Designing an antibody Fv against a bacterial KTSC domain-containing protein

The starting design is an antibody Fv that sits across the strands of a bacterial KTSC domain-containing protein and reaches over a loop to a neighbouring helix.

Target sequence: MLLKRVVQLDDNGVEDVIEAIYDSSNLLKTTYLPKQQILYIYFKKGVVYSYYNVDKAVYTEFETAESQGTYHNKNFKNNNKYPYSKEFKMLNFEIQNINEEIEEALKNKLSQSNNG

Starting design: VH: QVQLQQSDAELVKPGASVKISCKASGYIFTDDSMHWVKQKPEQGLEWIGYIQFKNGKAKYNEKFKGKATLTADKSSSTAYMQLNSLTSEDSAVYFCKMGSHAYWGQGTTLTVSS VL: DIVMTQSQKFMSTSLGNRVSVTCKASQNINDDLAWFQQKPGQSPKTLIYSASKRYSGVPDRFTGSGSGTDFTLTINNVQSEDLAEYFCQQEDDEPYTFGGGTKLEIK

Predicted complex (target, then binder):
Amino acid sequence: MLLKRVVQLDDNGVEDVIEAIYDSSNLLKTTYLPKQQILYIYFKKGVVYSYYNVDKAVYTEFETAESQGTYHNKNFKNNNKYPYSKEFKMLNFEIQNINEEIEEALKNKLSQSNNG
Amino acid sequence: QVQLQQSDAELVKPGASVKISCKASGYIFTDDSMHWVKQKPEQGLEWIGYIQFKNGKAKYNEKFKGKATLTADKSSSTAYMQLNSLTSEDSAVYFCKMGSHAYWGQGTTLTVSS
Amino acid sequence: DIVMTQSQKFMSTSLGNRVSVTCKASQNINDDLAWFQQKPGQSPKTLIYSASKRYSGVPDRFTGSGSGTDFTLTINNVQSEDLAEYFCQQEDDEPYTFGGGTKLEIK
């Protein structure tokens, strides 16, 4: 489930980078580059995979899916339409920083729901 | 692809300070860090530390605490390393490297000469 | 600190041969090992991460293997452009220490 998204625009006001964090059993974060059609998926164990040829419509379906883990397994994993690469493994402190951001986003969401 | 451009070589006297820059072009992952490495001829490579652009937090190899100070300017995608109280032992080539990318900066040669 | 040992400082080979550069960690580092190449007068380039994974653009004649404490970079079908020094670096725990390097000469 999407928790938070941040969009960076280029000098012409066009979407350059979309970053999102999730409440998910398998995924921490994604970075999507619309112009390059590259989706980076950050898994909980710290491994980052790139998926190529991911157009904006497909990315939007993934971002808004009820389960990003299920969507990944059904649509990206073992699919020749979306070539992939294992890019790198995050260092422990980098994983911790993302987990803290997720915890804060969950706390804010629960606080808004309980107070409203 | 990220490309890293470091500042020019420096020739300085003992006791001075120097500030080496490393500018990243292209996309930088917000959770990524800029690492700094010292290379002396015949003595190999030493990890100095890193700085994160996201939060400005730095971490140091204990050996370099007090010698090096790492800072970053997120708006210009530039990381800096200041080296203080220079001695001839600080003469080396210094590299920057993003944690998530294969490419290193071109290196900055520091010569400390009395 | 985790000590990384490359026992051979120099190696010499001929074009087309196979060579192996070894790296030993003083404790278990799982697969948190990188290999990088530094050609004379140039900055380093990382070839391998997670012990065995090649970065994009790295020829498949470069192969990383091992886990735990013993790691090997194998160069198959050595080419003239492989004249370089090869270093390992552990990425398991701070400080992220390097091996002493292995200089490959081609005769």
């Amino acid at each position: 489930m999407l928790l938070k998204r941040v969009v960076q625009l280029d000098d012409n006001g066009v979407e350059d980078v979309i970053e999102a964090i999730y409440d998910s059993s398998n995924l921490l974060k994604t970075t999507y580059l619309p112009k390059q059609q590259i989706l980076y998926i950050y898994f909980k164990k710290g491994v980052v995979y790139s998926y190529y040829n991911v157009d904006k419509a497909v990315y939007t379906e993934f971002e808004t899916a009820e389960s990003q883990g299920t969507y990944h397994n059904k649509n990206f994993k073992n699919n020749n339409k979306y070539p992939y690469s294992k890019e790198f493994k995050m260092l422990n402190f980098e994983i911790q920083n993302i987990n803290e951001e997720i915890e804060e986003a969950l706390k804010n969401k629960l606080s808004q729901s309980n107070n409203g | 692809q990220v490309q890293l451009q470091q500042s020019d070589a420096e020739l300085v006297k003992p006791g001075a300070s120097v500030k080496i820059s490393c500018k990243a072009s292209g996309y930088i992952f917000t959770d990524d860090s800029m690492h700094w490495v010292k290379q002396k001829p015949e003595q190999g490579l030493e990890w100095i530390g890193y700085i994160q652009f996201k939060n400005g937090k730095a971490k140091y190899n204990e050996k370099f605490k007090g010698k090096a100070t790492l800072t970053a300017d997120k708006s210009s995608s530039t990381a800096y390393m200041q080296l203080n109280s220079l001695t001839s032992e600080d003469s080396a080539v210094y590299f920057c490297k993003m944690g998530s990318h294969a490419y290193w900066g071109q290196g900055t040669t520091l010569t400390v000469s009395s | 600190d985790i000590v990384m040992t490359q026992s051979q400082k120099f190696m010499s080979t001929s074009l087309g041969n196979r060579v192996s550069v070894t790296c030993k960690a003083s404790q278990n580092i799982n697969d948190d090992l990188a290999w990088f190449q530094q050609k004379p007068g140039q900055s380093p380039k990382t070839l391998i991460y997670s012990a065995s994974k090649r970065y994009s653009g790295v020829p498949d004649r470069f192969t990383g293997s091992g886990s735990g404490t013993d790691f090997t970079l194998t160069i198959n079908n050595v080419q003239s452009e492989d004249l370089a020094e090869y270093f390992c670096q552990q990425e398991d725990d701070e400080p992220y220490t390097f091996g002493g390097g292995t200089k490959l000469e081609i005769k």

The structures are computed, and every effect on binding is a judgement drawn from a predicted interface, with nothing measured. H: and L: mark the binder's heavy and light chains, and residues without a prefix belong to the target. Numbering runs sequentially along each chain and follows no antibody scheme.

H:Y27 and H:F29 lie on the target's strands, while H:S33, H:Y50, H:Q52 and H:K54 meet the helix between F93 and E101. The light chain covers the stretch from E87 to L91. This design is the first running best.

Trial 1. Q: In the light chain, K goes to R at position 53 in CDR-L2, which has no steady target contact, and Y to N at position 96 in CDR-L3, which rests on L91. How does the variant compare? A: It ranks worse and is dropped. No reliable pose emerges, so new contacts are unknown. A small polar amide plausibly covers the target's leucine less well than a ring does.

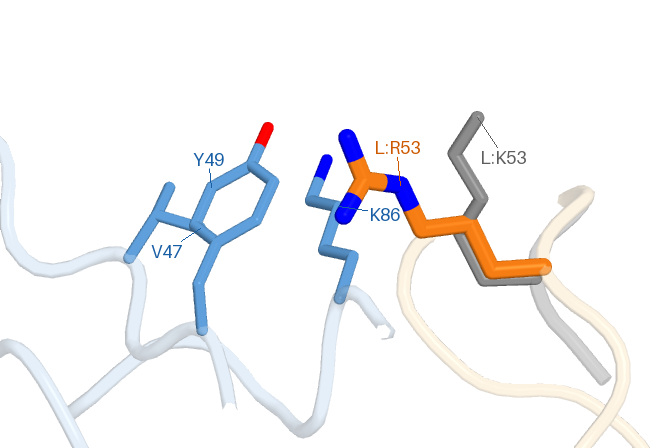
K to R at position L:53, overlaid on the earlier pose near V47, Y49 and K86, with the old side chain gray, the new one orange and target residues blue. Here and below, any dashes link polar atoms that lie close in one sampled model; the text counts only contacts that most of the models share.

Trial 2. Q: H:S33 in CDR-H1 hydrogen-bonds to E94, and H:S100 in CDR-H3 lies against F88. What follows from S to P at both positions? A: The pair is expected to hurt, and the placement becomes uncertain. Proline has neither a hydroxyl nor a backbone NH to offer E94, and it may also distort either loop.

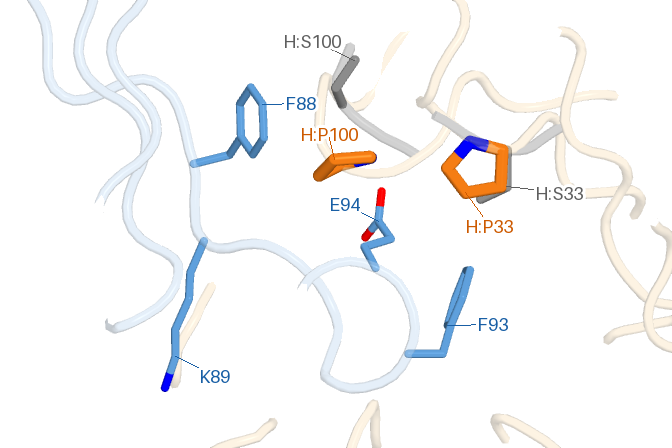
S to P at positions H:33 and H:100, with F88, K89, F93 and E94.

Trial 3. Q: H:F29 in CDR-H1 nestles among T31, Y40, Y42 and F88, and H:Y50 in CDR-H2 leans on F93. What happens with F to K at position H:29 and Y to F at position H:50, plus K to A at position L:53, free of steady contact, and Y to F at position L:96, against L91? A: The variant ranks worse, with no dependable pose. A charge in a largely aromatic pocket is a likely cost, though no edit is isolated.

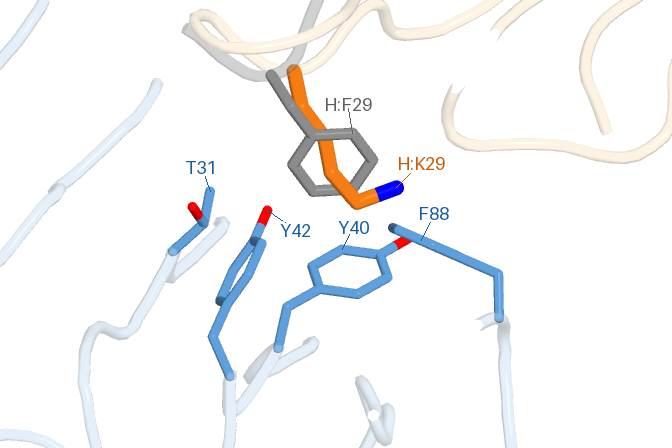
F to K at position H:29, with T31, Y40, Y42 and F88.

Trial 4. Q: What about F to T at position H:29, in that same pocket, with N to T at position H:55, a CDR-H2 residue that makes no regular contact? A: This is expected to hurt, and the complex cannot be placed with confidence. Threonine is probably too short to reach the surrounding rings.

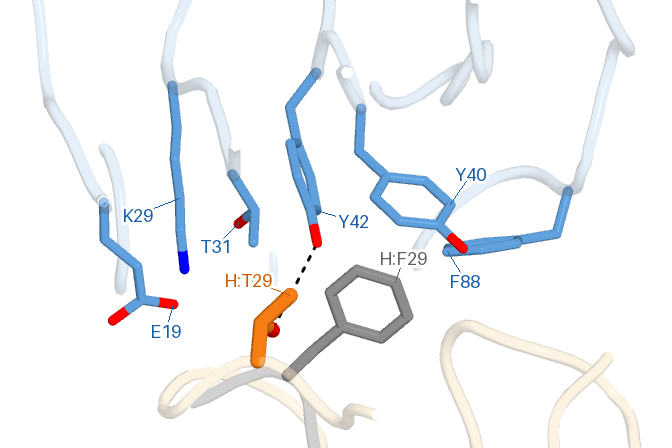
F to T at position H:29, with E19, K29, T31, Y40, Y42 and F88.

Trial 5. Q: Framework residue L:Y49 lies against E87 and F88, and L:Y96 against L91. How do Y to A at position L:49 and Y to F at position L:96 fare? A: They rank worse and leave the pose unresolved. Alanine gives up a broad packing surface, though the lost hydroxyl at L:96 could matter too.

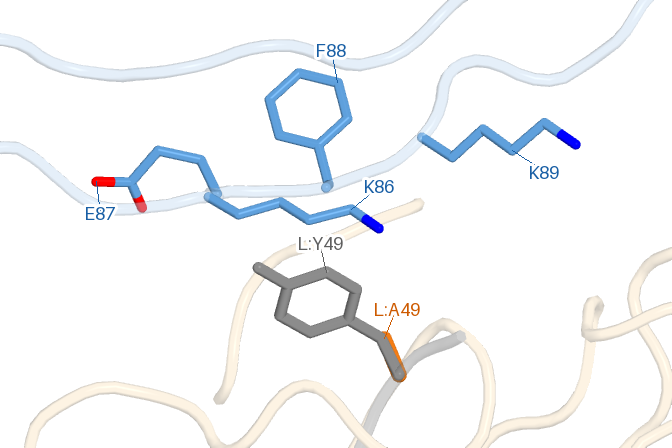
Y to A at position L:49, overlaid on the earlier pose beside K86, E87, F88 and K89.

Trial 6. Q: H:Y27 in CDR-H1 covers V17, T31 and L33 and hydrogen-bonds to E19, while L:Y55 in CDR-L2 only grazes E87. What comes of Y to R at position H:27 and Y to G at position L:55? A: The edits are expected to hurt, and no trustworthy pose results. Arginine could in principle pair with E19, but it seems a poor substitute for a flat ring on this mostly nonpolar patch. Glycine may also loosen CDR-L2.

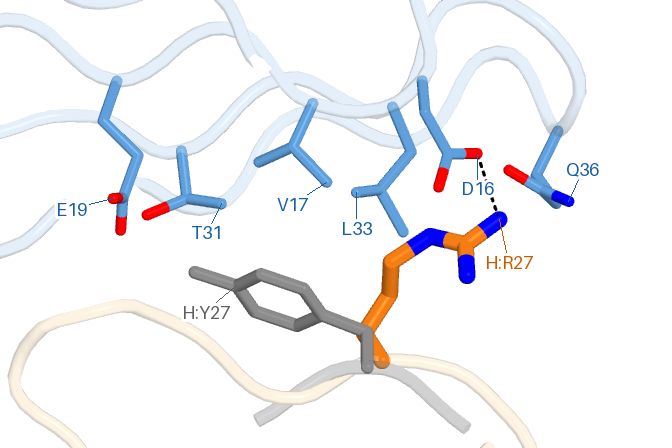
Y to R at position H:27, with D16, V17, E19, T31, L33 and Q36.

Trial 7. Q: Where does the design stand after S to D at position H:33, the hydrogen-bond partner of E94, and D to N at position L:31, a CDR-L1 residue without steady contact? A: It ranks far worse, and its placement is unclear. Repulsion is the likely reason, since another acid joins H:D32 beside E94.

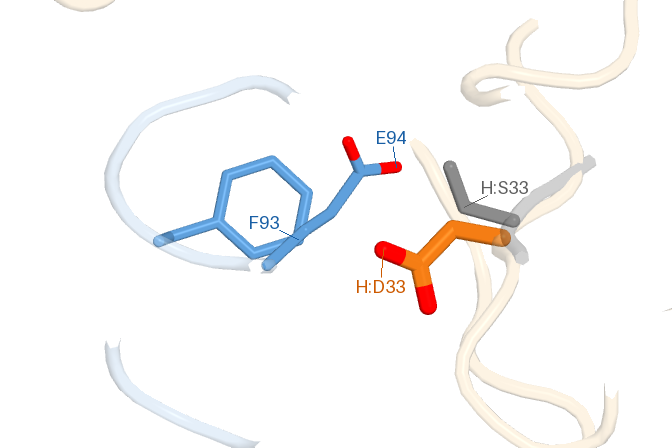
S to D at position H:33, with F93 and E94.

Trial 8. Q: H:D31 in CDR-H1 forms a salt bridge with K29, touches I98 and sits near the like-charged E101. What is the effect of D to E at position H:31, together with Y to W at position L:96, against L91? A: The pair is expected to hurt greatly, with no reliable pose. Both edits keep the chemical class but add size, so either may overfill a close fit.

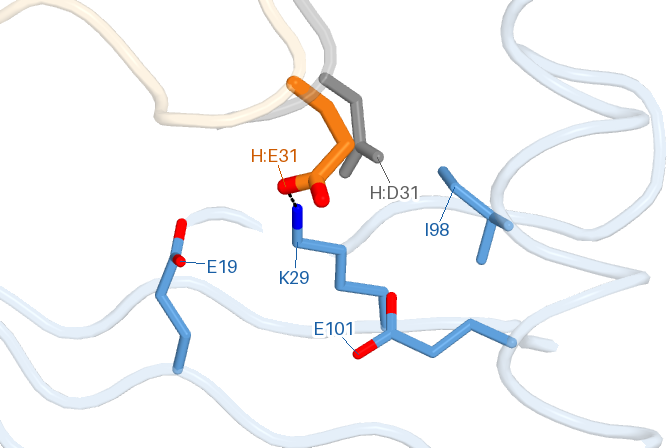
D to E at position H:31, with E19, K29, I98 and E101.

Trial 9. Q: In CDR-L1, L:N30 has no steady contact and L:D32 forms a salt bridge with K89. What do N to D at position L:30 and D to N at position L:32 do? A: The variant ranks about the same, so the starting design remains the running best. L:D30 stays out of contact, L:N32 hydrogen-bonds to K89, and the L:D92 backbone gains a hydrogen bond to N92. A neutral polar partner may be enough for K89.

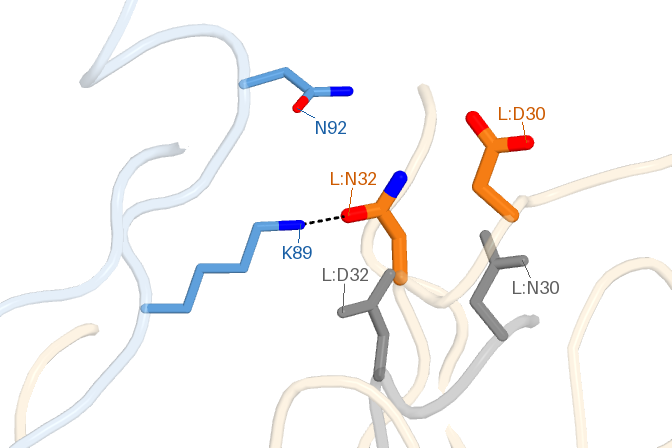
D to N at position L:32 and N to D at position L:30, with K89 and N92.

Trial 10. Q: This trial combines F to Y at position H:29 in the aromatic pocket, S to R at position H:100 beside F88, K to L at position L:53, which lacks steady contact, and Y to W at position L:96 on L91. How does it rank? A: It ranks worse, and the pose is uncertain. The edits at contacting positions all add bulk, so crowding is plausible.

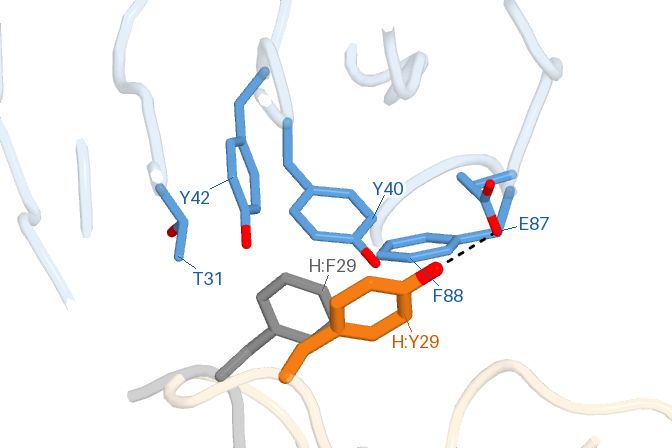
F to Y at position H:29, with T31, Y40, Y42, E87 and F88.

Trial 11. Q: H:D32 in CDR-H1 sits near the like-charged E94, and H:H101 in CDR-H3 makes no steady contact. What follows from D to L at position H:32 and H to N at position H:101? A: The variant ranks far better and becomes the running best. H:L32 packs against F88 and M90, while H:N101 still has no regular partner. The H:S33 backbone gains a hydrogen bond to E94, and H:D31 presses against K29 but nears E19. H:F29 loses its contact with Y42, H:T30 with E19 (as a hydrogen bond) and H:S100 with F88. Trading repulsion for hydrophobic packing probably explains the gain, although the leucine is not tested alone.

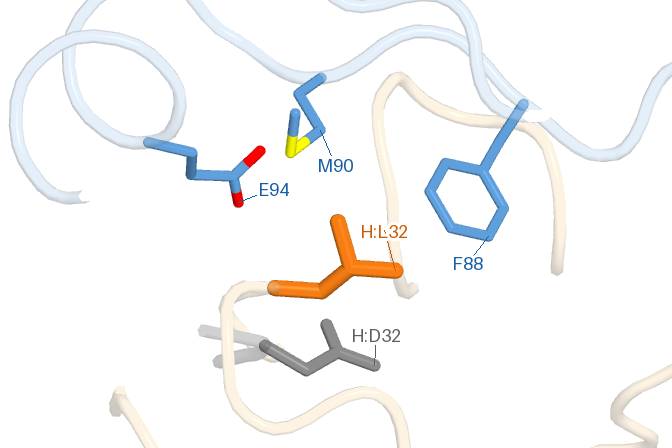
D to L at position H:32, with F88, M90 and E94.

Trial 12. Q: H:S100 now touches L91 and hydrogen-bonds to the K89 backbone. In CDR-L3, L:E91 rests on L91, L:D92 brushes N92 and L:E94 has no steady contact. What happens with S to G at position H:100, E to L at position L:91, D to E at position L:92 and E to A at position L:94? A: The set is expected to help and is carried forward. H:G100 only skims L91, and H:N101 takes over the bond to the K89 backbone. L:L91 packs on the target's L91, the L:E92 backbone hydrogen-bonds to N92, and L:A94 stays clear, while L:Y55 loses packing against F88. Leucine likely suits a leucine partner better than an acid does, but the credit is shared.

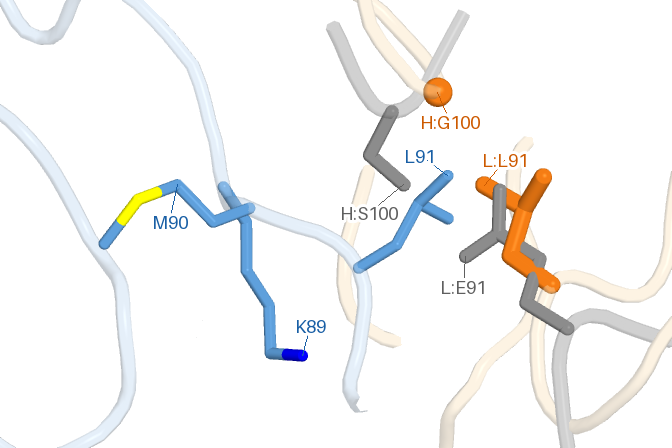
S to G at position H:100 and E to L at position L:91, with K89, M90 and L91.

Trial 13. Q: H:T30 grazes E19, H:Y50 leans on F93, and H:N101 and L:S56 hydrogen-bond to the backbones of K89 and K86 respectively. How do T to N at position H:30, Y to Q at position H:50, N to Y at position H:101 and S to T at position L:56 fare? A: They rank worse and are discarded. H:Y101 keeps its bond and adds packing on F88 and K89, H:Q50 still meets F93, and H:N30 brushes Q8 and E19. L:T56 makes only glancing contact with K86. That lost hydrogen bond and the missing ring beside F93 may outweigh the added packing.

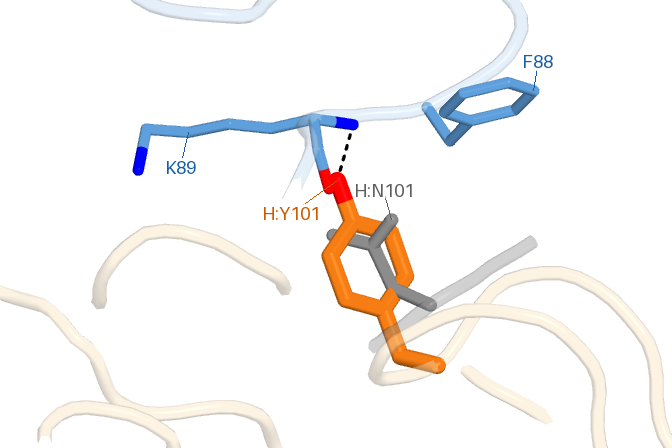
N to Y at position H:101, with F88 and K89.

Trial 14. Q: H:F29 lies against Y40 and F88. In CDR-H3, H:A102 touches F88 and H:Y103 hydrogen-bonds to E87, while the L:E92 backbone bonds to N92. What comes of F to Y at position H:29, A to S at position H:102, Y to N at position H:103 and E to D at position L:92? A: The combination is expected to hurt and is not kept. H:Y29 and H:N103 lose steady contact, and H:S102 only skims E87 and F88. L:D92 keeps the backbone bond, and H:L32 gains packing on M90. Thinner coverage around F88 is the likely cost, and the pocket may not accommodate a hydroxyl at H:29.

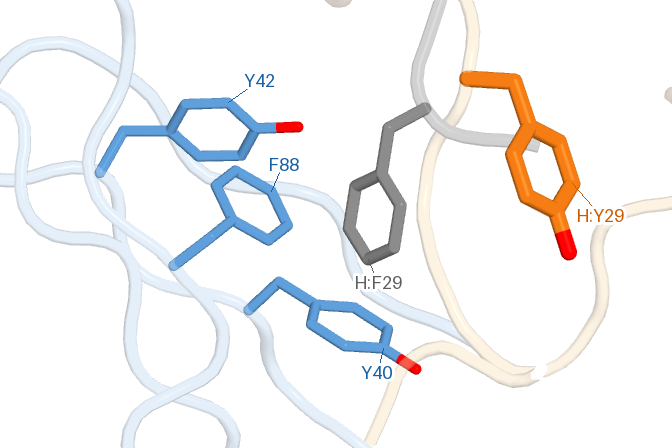
F to Y at position H:29, with Y40, Y42 and F88.

Trial 15. Q: L:K53 has no steady contact, and L:Y55 now hydrogen-bonds to the E87 backbone. What is the effect of K to T at position L:53 and Y to K at position L:55? A: The pair ranks better and is kept. L:T53 brushes K86, and L:K55 retains the backbone bond. Packing is gained by H:L32 on M90, H:N101 on F88 and L:Y49 on E87, while L:D32 loses a hydrogen bond to N92. Moving a positive charge from near K86 toward E87 may help, though no new salt bridge appears and the contacts do not settle the cause.

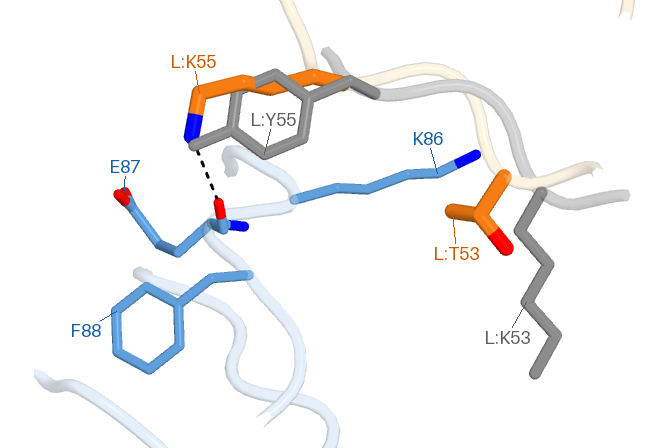
Y to K at position L:55 and K to T at position L:53, with K86, E87 and F88.

The overall best design carries the edits of trials 11, 12 and 15. It ranks far better than the start, and its interface is predicted with confidence.

Final design: VH: QVQLQQSDAELVKPGASVKISCKASGYIFTDLSMHWVKQKPEQGLEWIGYIQFKNGKAKYNEKFKGKATLTADKSSSTAYMQLNSLTSEDSAVYFCKMGGNAYWGQGTTLTVSS VL: DIVMTQSQKFMSTSLGNRVSVTCKASQNINDDLAWFQQKPGQSPKTLIYSASTRKSGVPDRFTGSGSGTDFTLTINNVQSEDLAEYFCQQLEDAPYTFGGGTKLEIK

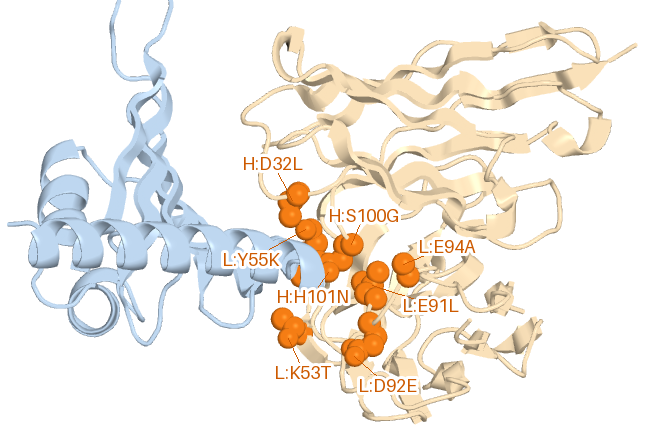
The whole final complex, with the target pale blue, the binder pale orange and side chains that differ from the start as orange spheres.

The predictions favor a binder that covers the target's F88, M90 and L91 with nonpolar side chains: phenylalanine at H:29, leucine at H:32 and L:91, alanine at H:102, and tyrosine at L:49 and L:96. Tyrosine also suits H:27, over V17 and L33, and H:50, against F93. Around this core they favor matched polar partners: H:D31 for K29, H:S33 for E94, H:Q52 for N97, H:K54 for E101, H:Y103 for E87, and aspartate or asparagine at L:32 for K89. L:S56, L:K55 and H:N101 supply hydrogen bonds to the backbone of K86, E87 and K89.

The predictions disfavor acids at H:32 or H:33 beside E94, proline or arginine at H:100, and every tested replacement of H:F29 or L:Y96, even conservative ones. Because the edits always come in groups, the evidence for any single position remains an inference.